# Changing a minibinder against a NUDIX domain-containing protein

The target is a NUDIX domain-containing protein from a Bacillota bacterium.

Target sequence: MVRVGFHPLDAVENERLKYAVIAAQEGQRWLFCRHRRRQTWEMPGGHREPGEDIRDTARRELWEETGACEAEMFPLCVYSVLGADGPGQTEPNYGMLFLARVSRREALPPSEIAEVRALPAPDGALPLPNTYPQIQPLLWERAVRAARRMDEPGA

Starting binder: MSRSGVDPAYIRELMRRVFESPDPRKTAEEVVGELQALLRRAQREGDRAMARRIQGLIDLLREAVEQ

Folding the sequences together gives this model.
Amino acid sequence: MVRVGFHPLDAVENERLKYAVIAAQEGQRWLFCRHRRRQTWEMPGGHREPGEDIRDTARRELWEETGACEAEMFPLCVYSVLGADGPGQTEPNYGMLFLARVSRREALPPSEIAEVRALPAPDGALPLPNTYPQIQPLLWERAVRAARRMDEPGA
Amino acid sequence: MSRSGVDPAYIRELMRRVFESPDPRKTAEEVVGELQALLRRAQREGDRAMARRIQGLIDLLREAVEQ
């Protein structure tokens, strides 16, 4: 059974954060990625590289996977996942969830991403079949709640 | 500048300060304090849109560091 937990931003050291996941908003739409060898979709994200600060991971992965080159980034929480690596897993994997407000995208750099879609999510549910159905819907719900709290009446 | 004189650019700078901080708990606590002062100003001036925005940002920062 996969268990997802949410924690304060300082809950673990940077070196323990394995991934950044970015709920990326562009206007009234959200960006989702499909990797070339998959039929399912996911929020932009990826692994932290050795020596990288997780915030730099988030900015790099957002650009690599969507082409976003101008965005405000907001860390939301640390999250933990236990059980996704099999029944022998005794320690959670940790990541950081971000909200991004994307103002400009350029052409996708060479990557494993086959397609990026910008979609509305009027009911707050993930609009596409998700690659990580036991994890990302929970991350998504939290990101949408944060986005609603941050919304300004039309600027 | 909003109707209440609260500067939206200053609010964006406050939020950026938290994102860029090596100590997000301490920085978020400081920024919440500043946001609370701006909230009181927006409320005194009847600037409901700015007050809602500031309250939402306070809630967000507290959730990020206090859960």

All structures and shifts in binding here are computed predictions, unconfirmed by measurement.

## L57Q/A64K

Problem: Does L57Q/A64K strengthen the binder's predicted hold on the target?

Solution: No, predicted binding gets far weaker, so the start remains the working design. There, binder L57 rests against target M150, while A64 touches target L9 and shares a backbone hydrogen bond with it. The candidate has no reliable pose, perhaps because polar side chains suit these nonpolar neighbours poorly.

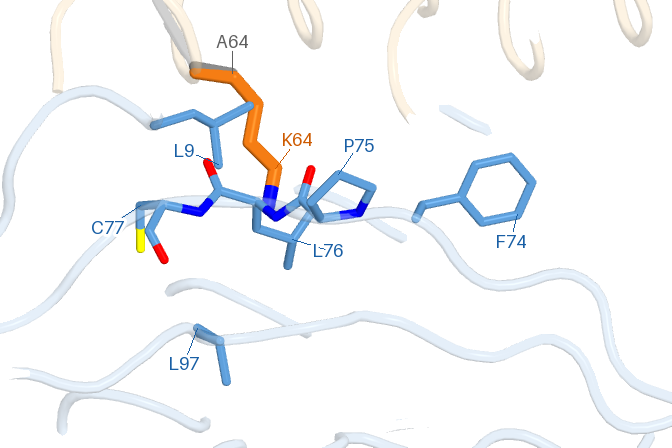
A64K is overlaid on the earlier pose near target L9 and L76, with the old side chain gray, the new one orange and target residues blue. These views use one predicted model apiece and draw its polar contacts as dashes; the discussion ignores those that don't recur across predictions.

## R12K/R53K

Problem: Where does R12K/R53K stand relative to the working design?

Solution: About level in predicted binding, and it is not kept. Binder K12 settles against target E72, which R12 only grazes, but K53 loses R53's contact with target E152. Elsewhere, binder Q67 gains target P8 and binder F19 loses target F74. Both changes preserve positive charge, and the gains and losses may cancel.

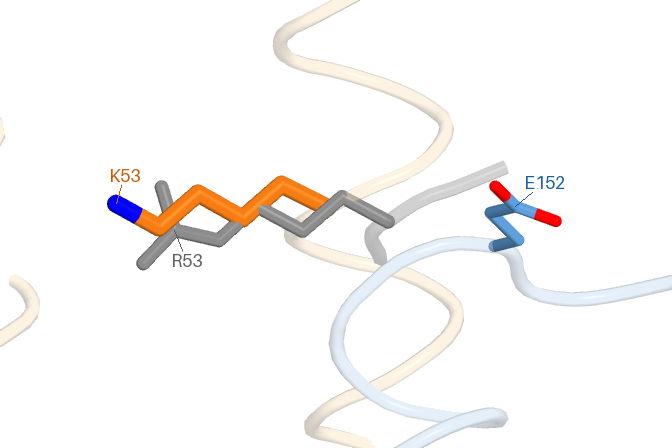
R53K is shown beside target E152.

## P24A/A64L

Problem: What verdict would you give P24A/A64L for binding the target?

Solution: Very unfavourable; predicted binding falls sharply. Binder P24 and A64 both lie against target L9, and the candidate cannot be placed with confidence. Leucine may crowd the backbone hydrogen bond at 64, though losing the rigid proline could also matter.

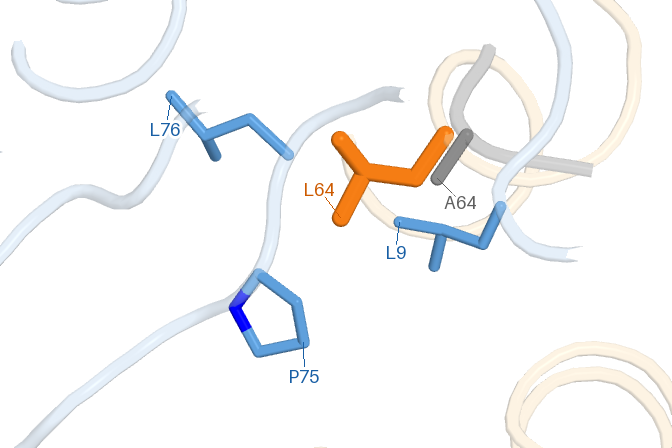
A64L is shown with target L9, P75 and L76.

## F19D/R53N

Problem: Does F19D/R53N tighten the modelled hold on the target?

Solution: No, predicted binding gets much weaker. Binder F19 nestles among target R55, M73, F74, P75 and F98, and binder R53 meets target E152. No dependable pose emerges, plausibly because a short, charged aspartate cannot replace a ring in a largely hydrophobic patch. R53N also removes a positive charge near that glutamate.

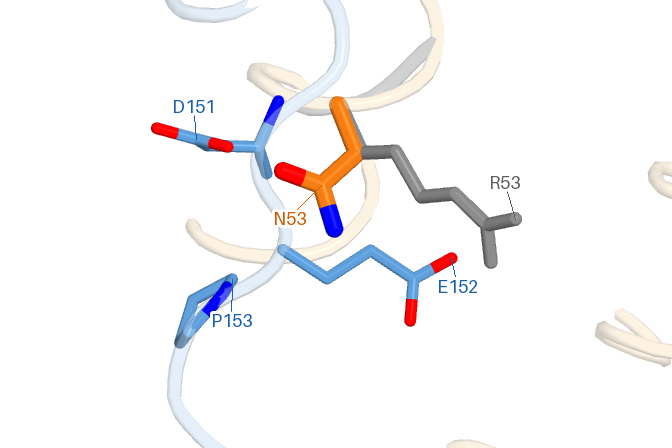
R53N is overlaid on the earlier pose near target D151, E152 and P153.

## F19V/R25Q

Problem: How does F19V/R25Q compare with the working design?

Solution: Far behind in predicted binding. Valine is hydrophobic but lacks F19's reach toward target M73 and F98, and neutral glutamine cannot form R25's salt bridge with target D10. The candidate's placement is uncertain, and the two effects cannot be separated.

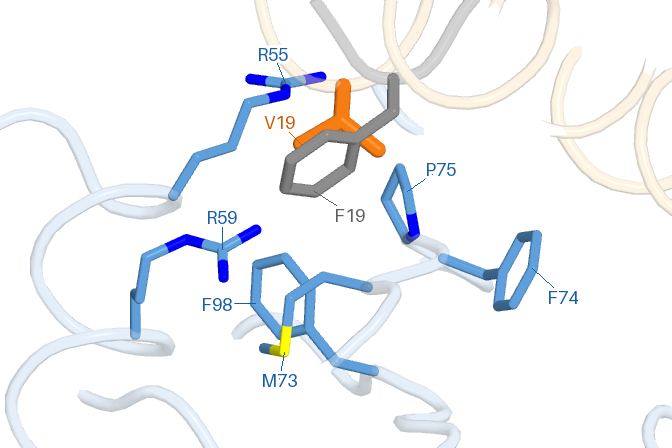
F19V is shown among target R55, M73, P75 and F98.

## V65R/Q67R

Problem: What is the verdict on V65R/Q67R?

Solution: Unfavourable; computed binding drops steeply. Binder V65 only brushes target P8, and Q67 skims target F6, H7 and P8. Such faint contacts do not explain why the candidate lacks a convincing pose, though repulsion from nearby target R142 and R145 is possible.

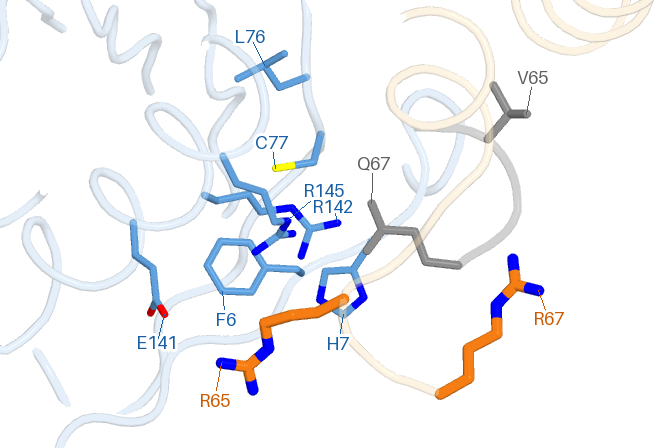
V65R/Q67R is overlaid on the earlier pose near target F6, H7, R142 and R145.

## F19Y/G56V

Problem: Is F19Y/G56V expected to strengthen binding?

Solution: No, predicted binding gets weaker. Tyrosine adds a hydroxyl to the ring lying against target R55 and M73, while valine adds bulk where G56 just reaches target R149. A branched side chain might crowd that spot, but without a trustworthy pose neither change can be singled out.

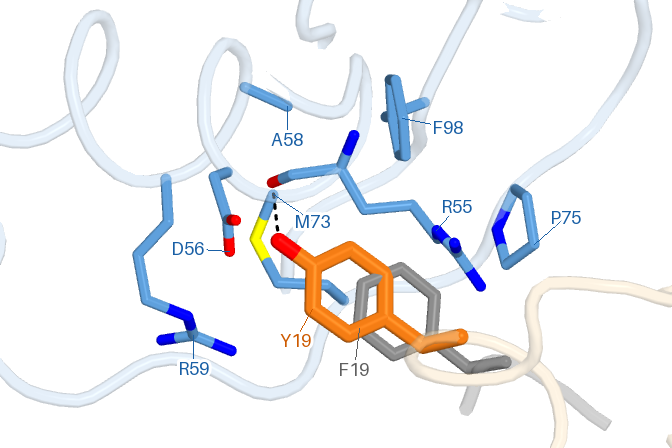
F19Y is shown with target R55, R59, M73 and F98.

## E20G/L60G

Problem: Where does E20G/L60G stand against the working design?

Solution: Far behind in modelled binding. Binder E20 hardly meets target R55, whereas L60 covers target A146 and M150. Glycine removes that nonpolar cover and tends to loosen helices, which could explain why no clear pose is found.

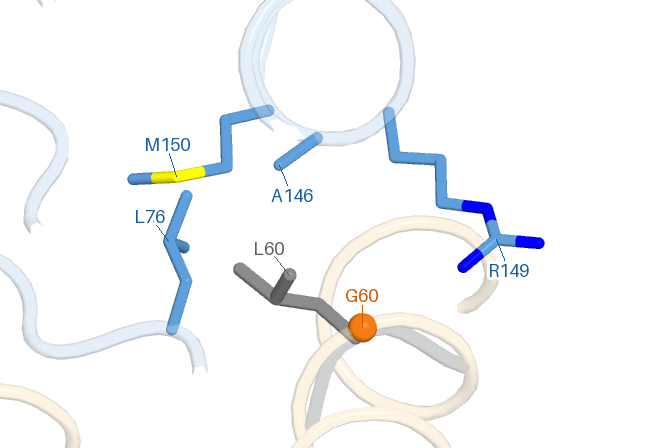
L60G is overlaid on the earlier pose near target L76, A146 and M150.

## E20Q/R25M

Problem: How would you judge E20Q/R25M for binding?

Solution: Strongly unfavourable in the prediction. The changes remove a negative charge near target R55 and the positive charge that pairs with target D10. Poorer charge matching may be the cause, but the candidate's own contacts are uncertain.

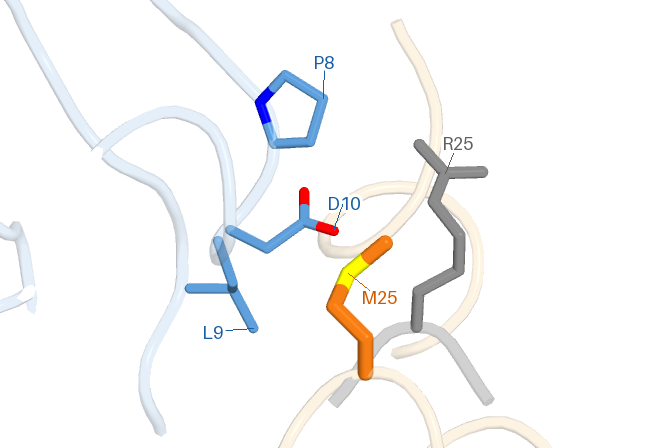
R25M is shown beside target P8, L9 and D10.

## P24M/Q36E

Problem: Does P24M/Q36E strengthen the predicted hold on the target?

Solution: Yes, predicted binding is far stronger, and this becomes the working design. Near the start of the binder's second helix, P24's contact with target L9 gives way to M24 lying against target R55, P75 and M96, although binder F19 loses target F74. Position 36 makes no lasting contact before or after. The long, flexible methionine, filling a mostly nonpolar site, is the likelier cause, though it is not tested alone.

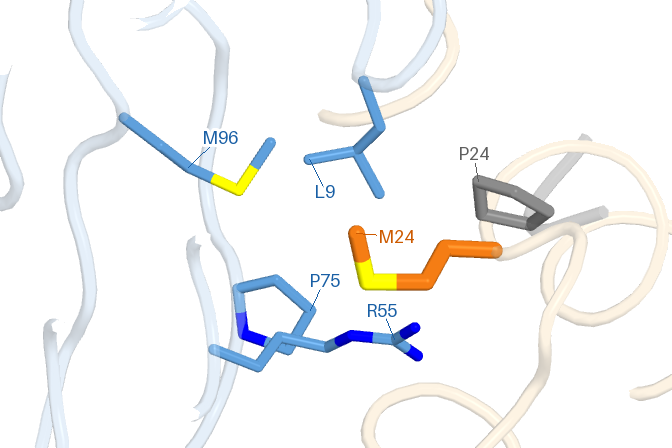
P24M is shown with target L9, R55, P75 and M96.

## M24R/A49E

Problem: Where does M24R/A49E stand relative to the working design?

Solution: Far behind in predicted binding. Binder R24 keeps target M96 and touches target L9, hydrogen-bonding to its backbone, but gives up target R55 and P75. Binder E49 meets target G154, whereas A49 grazes target E152. A backbone hydrogen bond to target R55 also passes from binder F19 to E20. The new contacts apparently cannot make up for methionine's packing, though A49E may contribute to the loss.

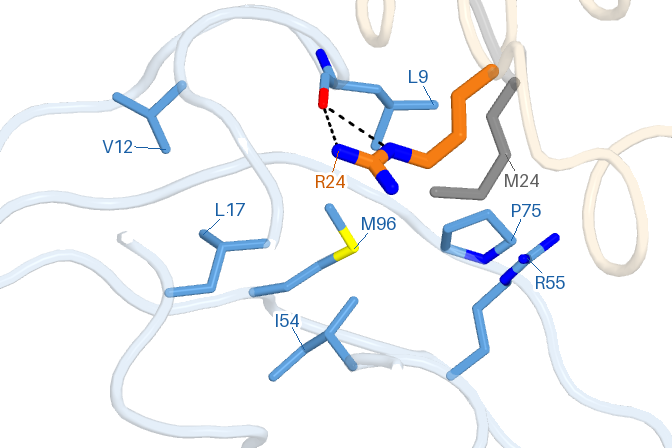
M24R is shown among target L9, R55, P75 and M96.

## M24E/L60G

Problem: What verdict would you give M24E/L60G?

Solution: Unfavourable; expected binding goes far down. Glutamate brings charge to the site by target P75 and M96, and glycine strips away L60's packing with target L76, A146 and M150. Disturbing both hydrophobic patches probably accounts for the absence of a reliable pose.

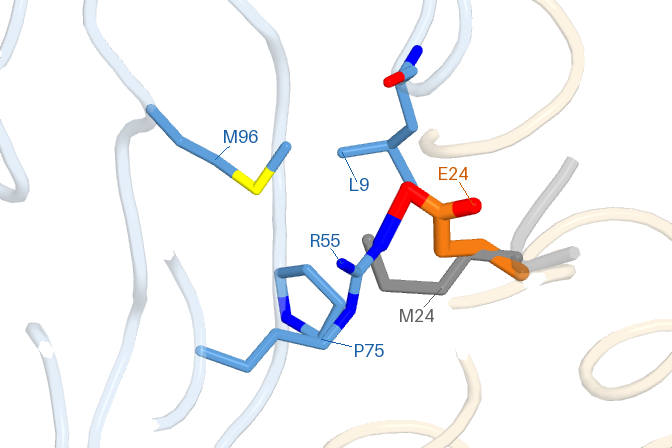
M24E is shown with target L9, R55, P75 and M96.

## R25H/L60G

Problem: Does R25H/L60G improve computed binding?

Solution: No, it is predicted to be much weaker. The candidate replaces the arginine paired with target D10 and the leucine against target L76, A146 and M150, and cannot be confidently placed. Every candidate carrying L60G fares badly, which casts suspicion on that change without isolating it.

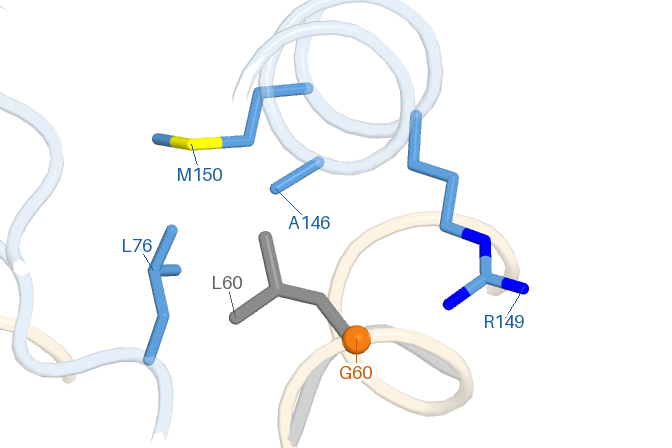
L60G is overlaid on the earlier pose beside target L76, A146, R149 and M150.

## F19V/E20Q

Problem: How does F19V/E20Q rank against the working design?

Solution: Far behind in predicted binding. Binder E20 only skims target R55, so losing F19's broad contact with target R55, M73, P75 and F98 seems the greater cost. There is no firm pose to confirm this.

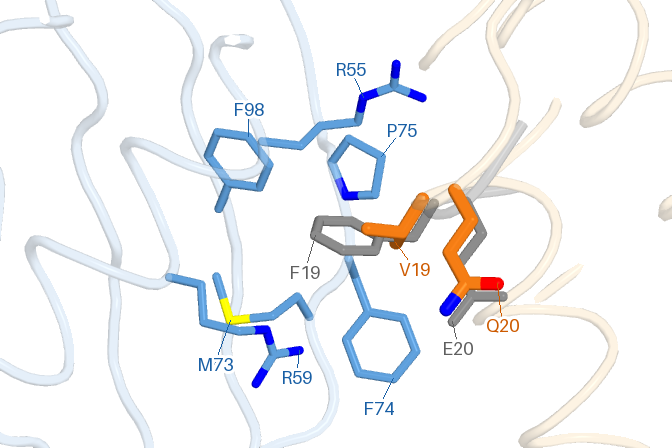
F19V/E20Q is shown with target R55, M73, P75 and F98.

## A9E/D23N

Problem: What is the verdict on A9E/D23N?

Solution: Favourable; predicted binding goes up, and both changes join the working design. Neither binder position 9, in the first helix, nor 23, in the following loop, steadily touches the target before or after. The contacts do not explain this gain.

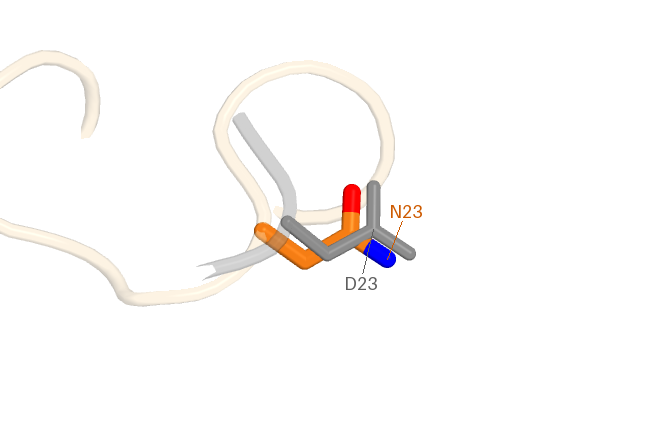
D23N is shown with no target residue close enough to draw.

## D59N/E63D

Problem: Does D59N/E63D strengthen the modelled hold?

Solution: No, predicted binding gets weaker. Binder E63 forms salt bridges with target R142, R145 and R149, but the shorter D63 reaches only R149. Binder N59 hydrogen-bonds to the backbone of target R149, a residue D59 merely grazes. Binder R52 and Q55 gain target P153, and binder L60 gains target F74. However, binder R16 loses its salt bridge with target E72, and binder V18 and F19 lose target P75. Reach, as well as charge, seems to matter at 63.

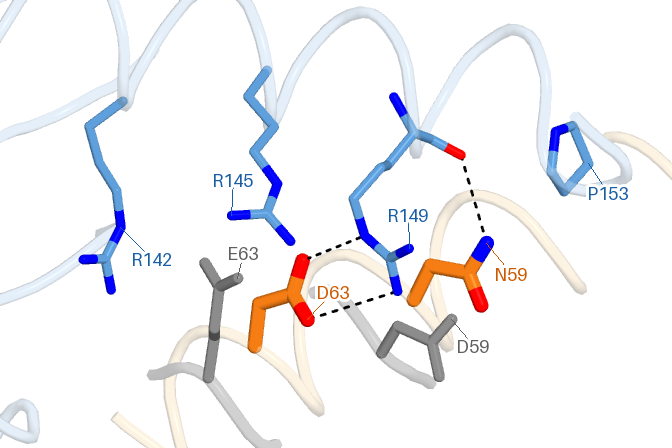
D59N/E63D is shown with target R142, R145, R149 and P153.

## R12L/A64L

Problem: Where does R12L/A64L stand against the working design?

Solution: Far behind in computed binding. Binder R12 now forms a salt bridge with target E152, which leucine cannot make, and a bulkier residue at 64 may push the binder's backbone away from target L9. Either could explain the lack of a credible pose.

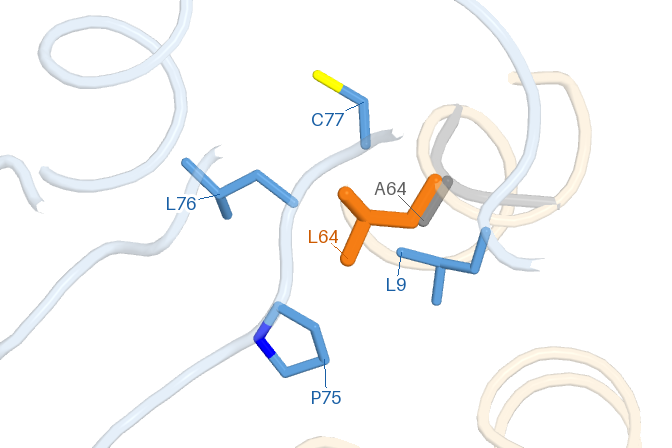
A64L is overlaid on the earlier pose near target L9, P75, L76 and C77.

## F19Y/R25H

Problem: How would you judge F19Y/R25H for binding?

Solution: Favourable; predicted binding rises, and the working design takes both changes. Binder Y19 keeps the ring's packing with target R55, M73, P75 and F98, and adds hydrogen bonds to target R59 and the backbone of R55. Binder H25 gives up the salt bridge with target D10 but rests against both L9 and D10. Binder E63 also gains a backbone hydrogen bond to target R142.

Tyrosine's hydroxyl plausibly suits the polar rim of its site, though neither change is isolated. Each appears earlier in a losing pair, so a pair's result need not hold for its members.

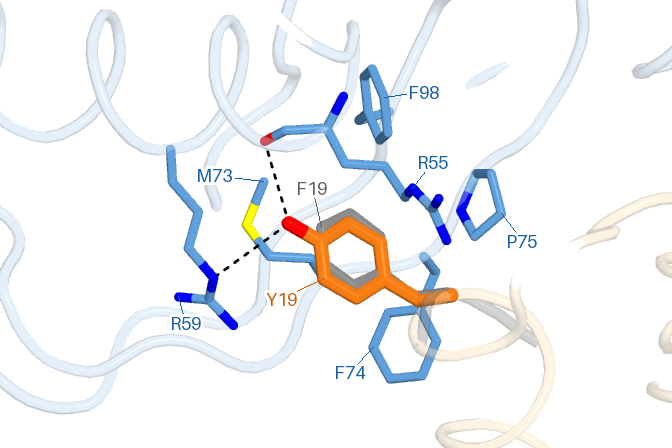
F19Y is shown among target R55, R59, M73, P75 and F98.

## H25R/A64F

Problem: Does H25R/A64F strengthen predicted binding?

Solution: No, predicted binding gets far weaker, and the candidate is set aside. No secure pose is found. Arginine at 25 pairs with target D10 in earlier working designs, so the likelier problem is a large ring where A64 closely approaches the backbone of target L9.

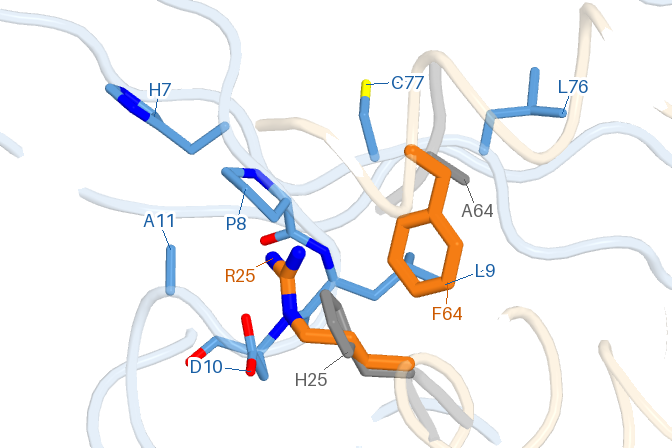
H25R/A64F is overlaid on the earlier pose near target P8, L9, D10 and L76.

## What this target wants from a binder

The best design overall carries A9E/F19Y/D23N/P24M/R25H/Q36E. It has a confidently modelled interface and is predicted to bind far better than the start.

Final binder: MSRSGVDPEYIRELMRRVYESPNMHKTAEEVVGELEALLRRAQREGDRAMARRIQGLIDLLREAVEQ

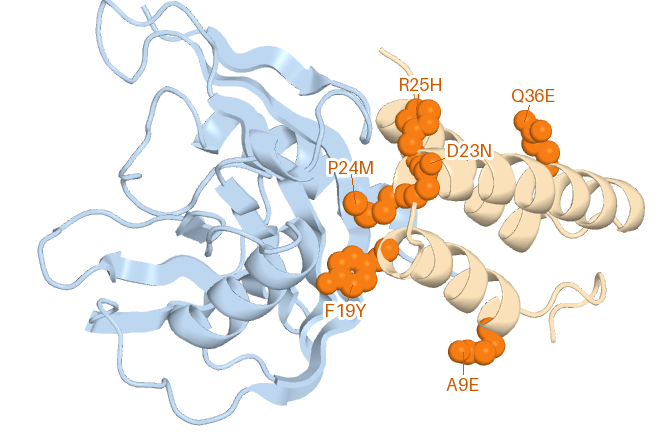
The final complex shows the target in pale blue and the binder in pale orange, with side chains that differ from the start as orange spheres.

Because all changes come in pairs, preferences at single positions are inferences. The predictions favour an aromatic ring at binder 19, with tyrosine adding hydrogen bonds to target R55 and R59, and a long, nonpolar methionine at 24 against target P75 and M96. Histidine or arginine can serve at 25, beside target D10.

On the binder's third helix, they favour leucines at 57 and 60 against target M150, a glutamate at 63 that reaches target R142, R145 and R149, and a small alanine at 64 by target L9. Binder M15 and V18 add packing with target F74 and P75, while binder R16 and R53 pair with target E72 and E152.

The predictions argue against small or acidic residues at binder 19, charge at 24, glycine at 60, a shorter acid at 63 and bulk at 64.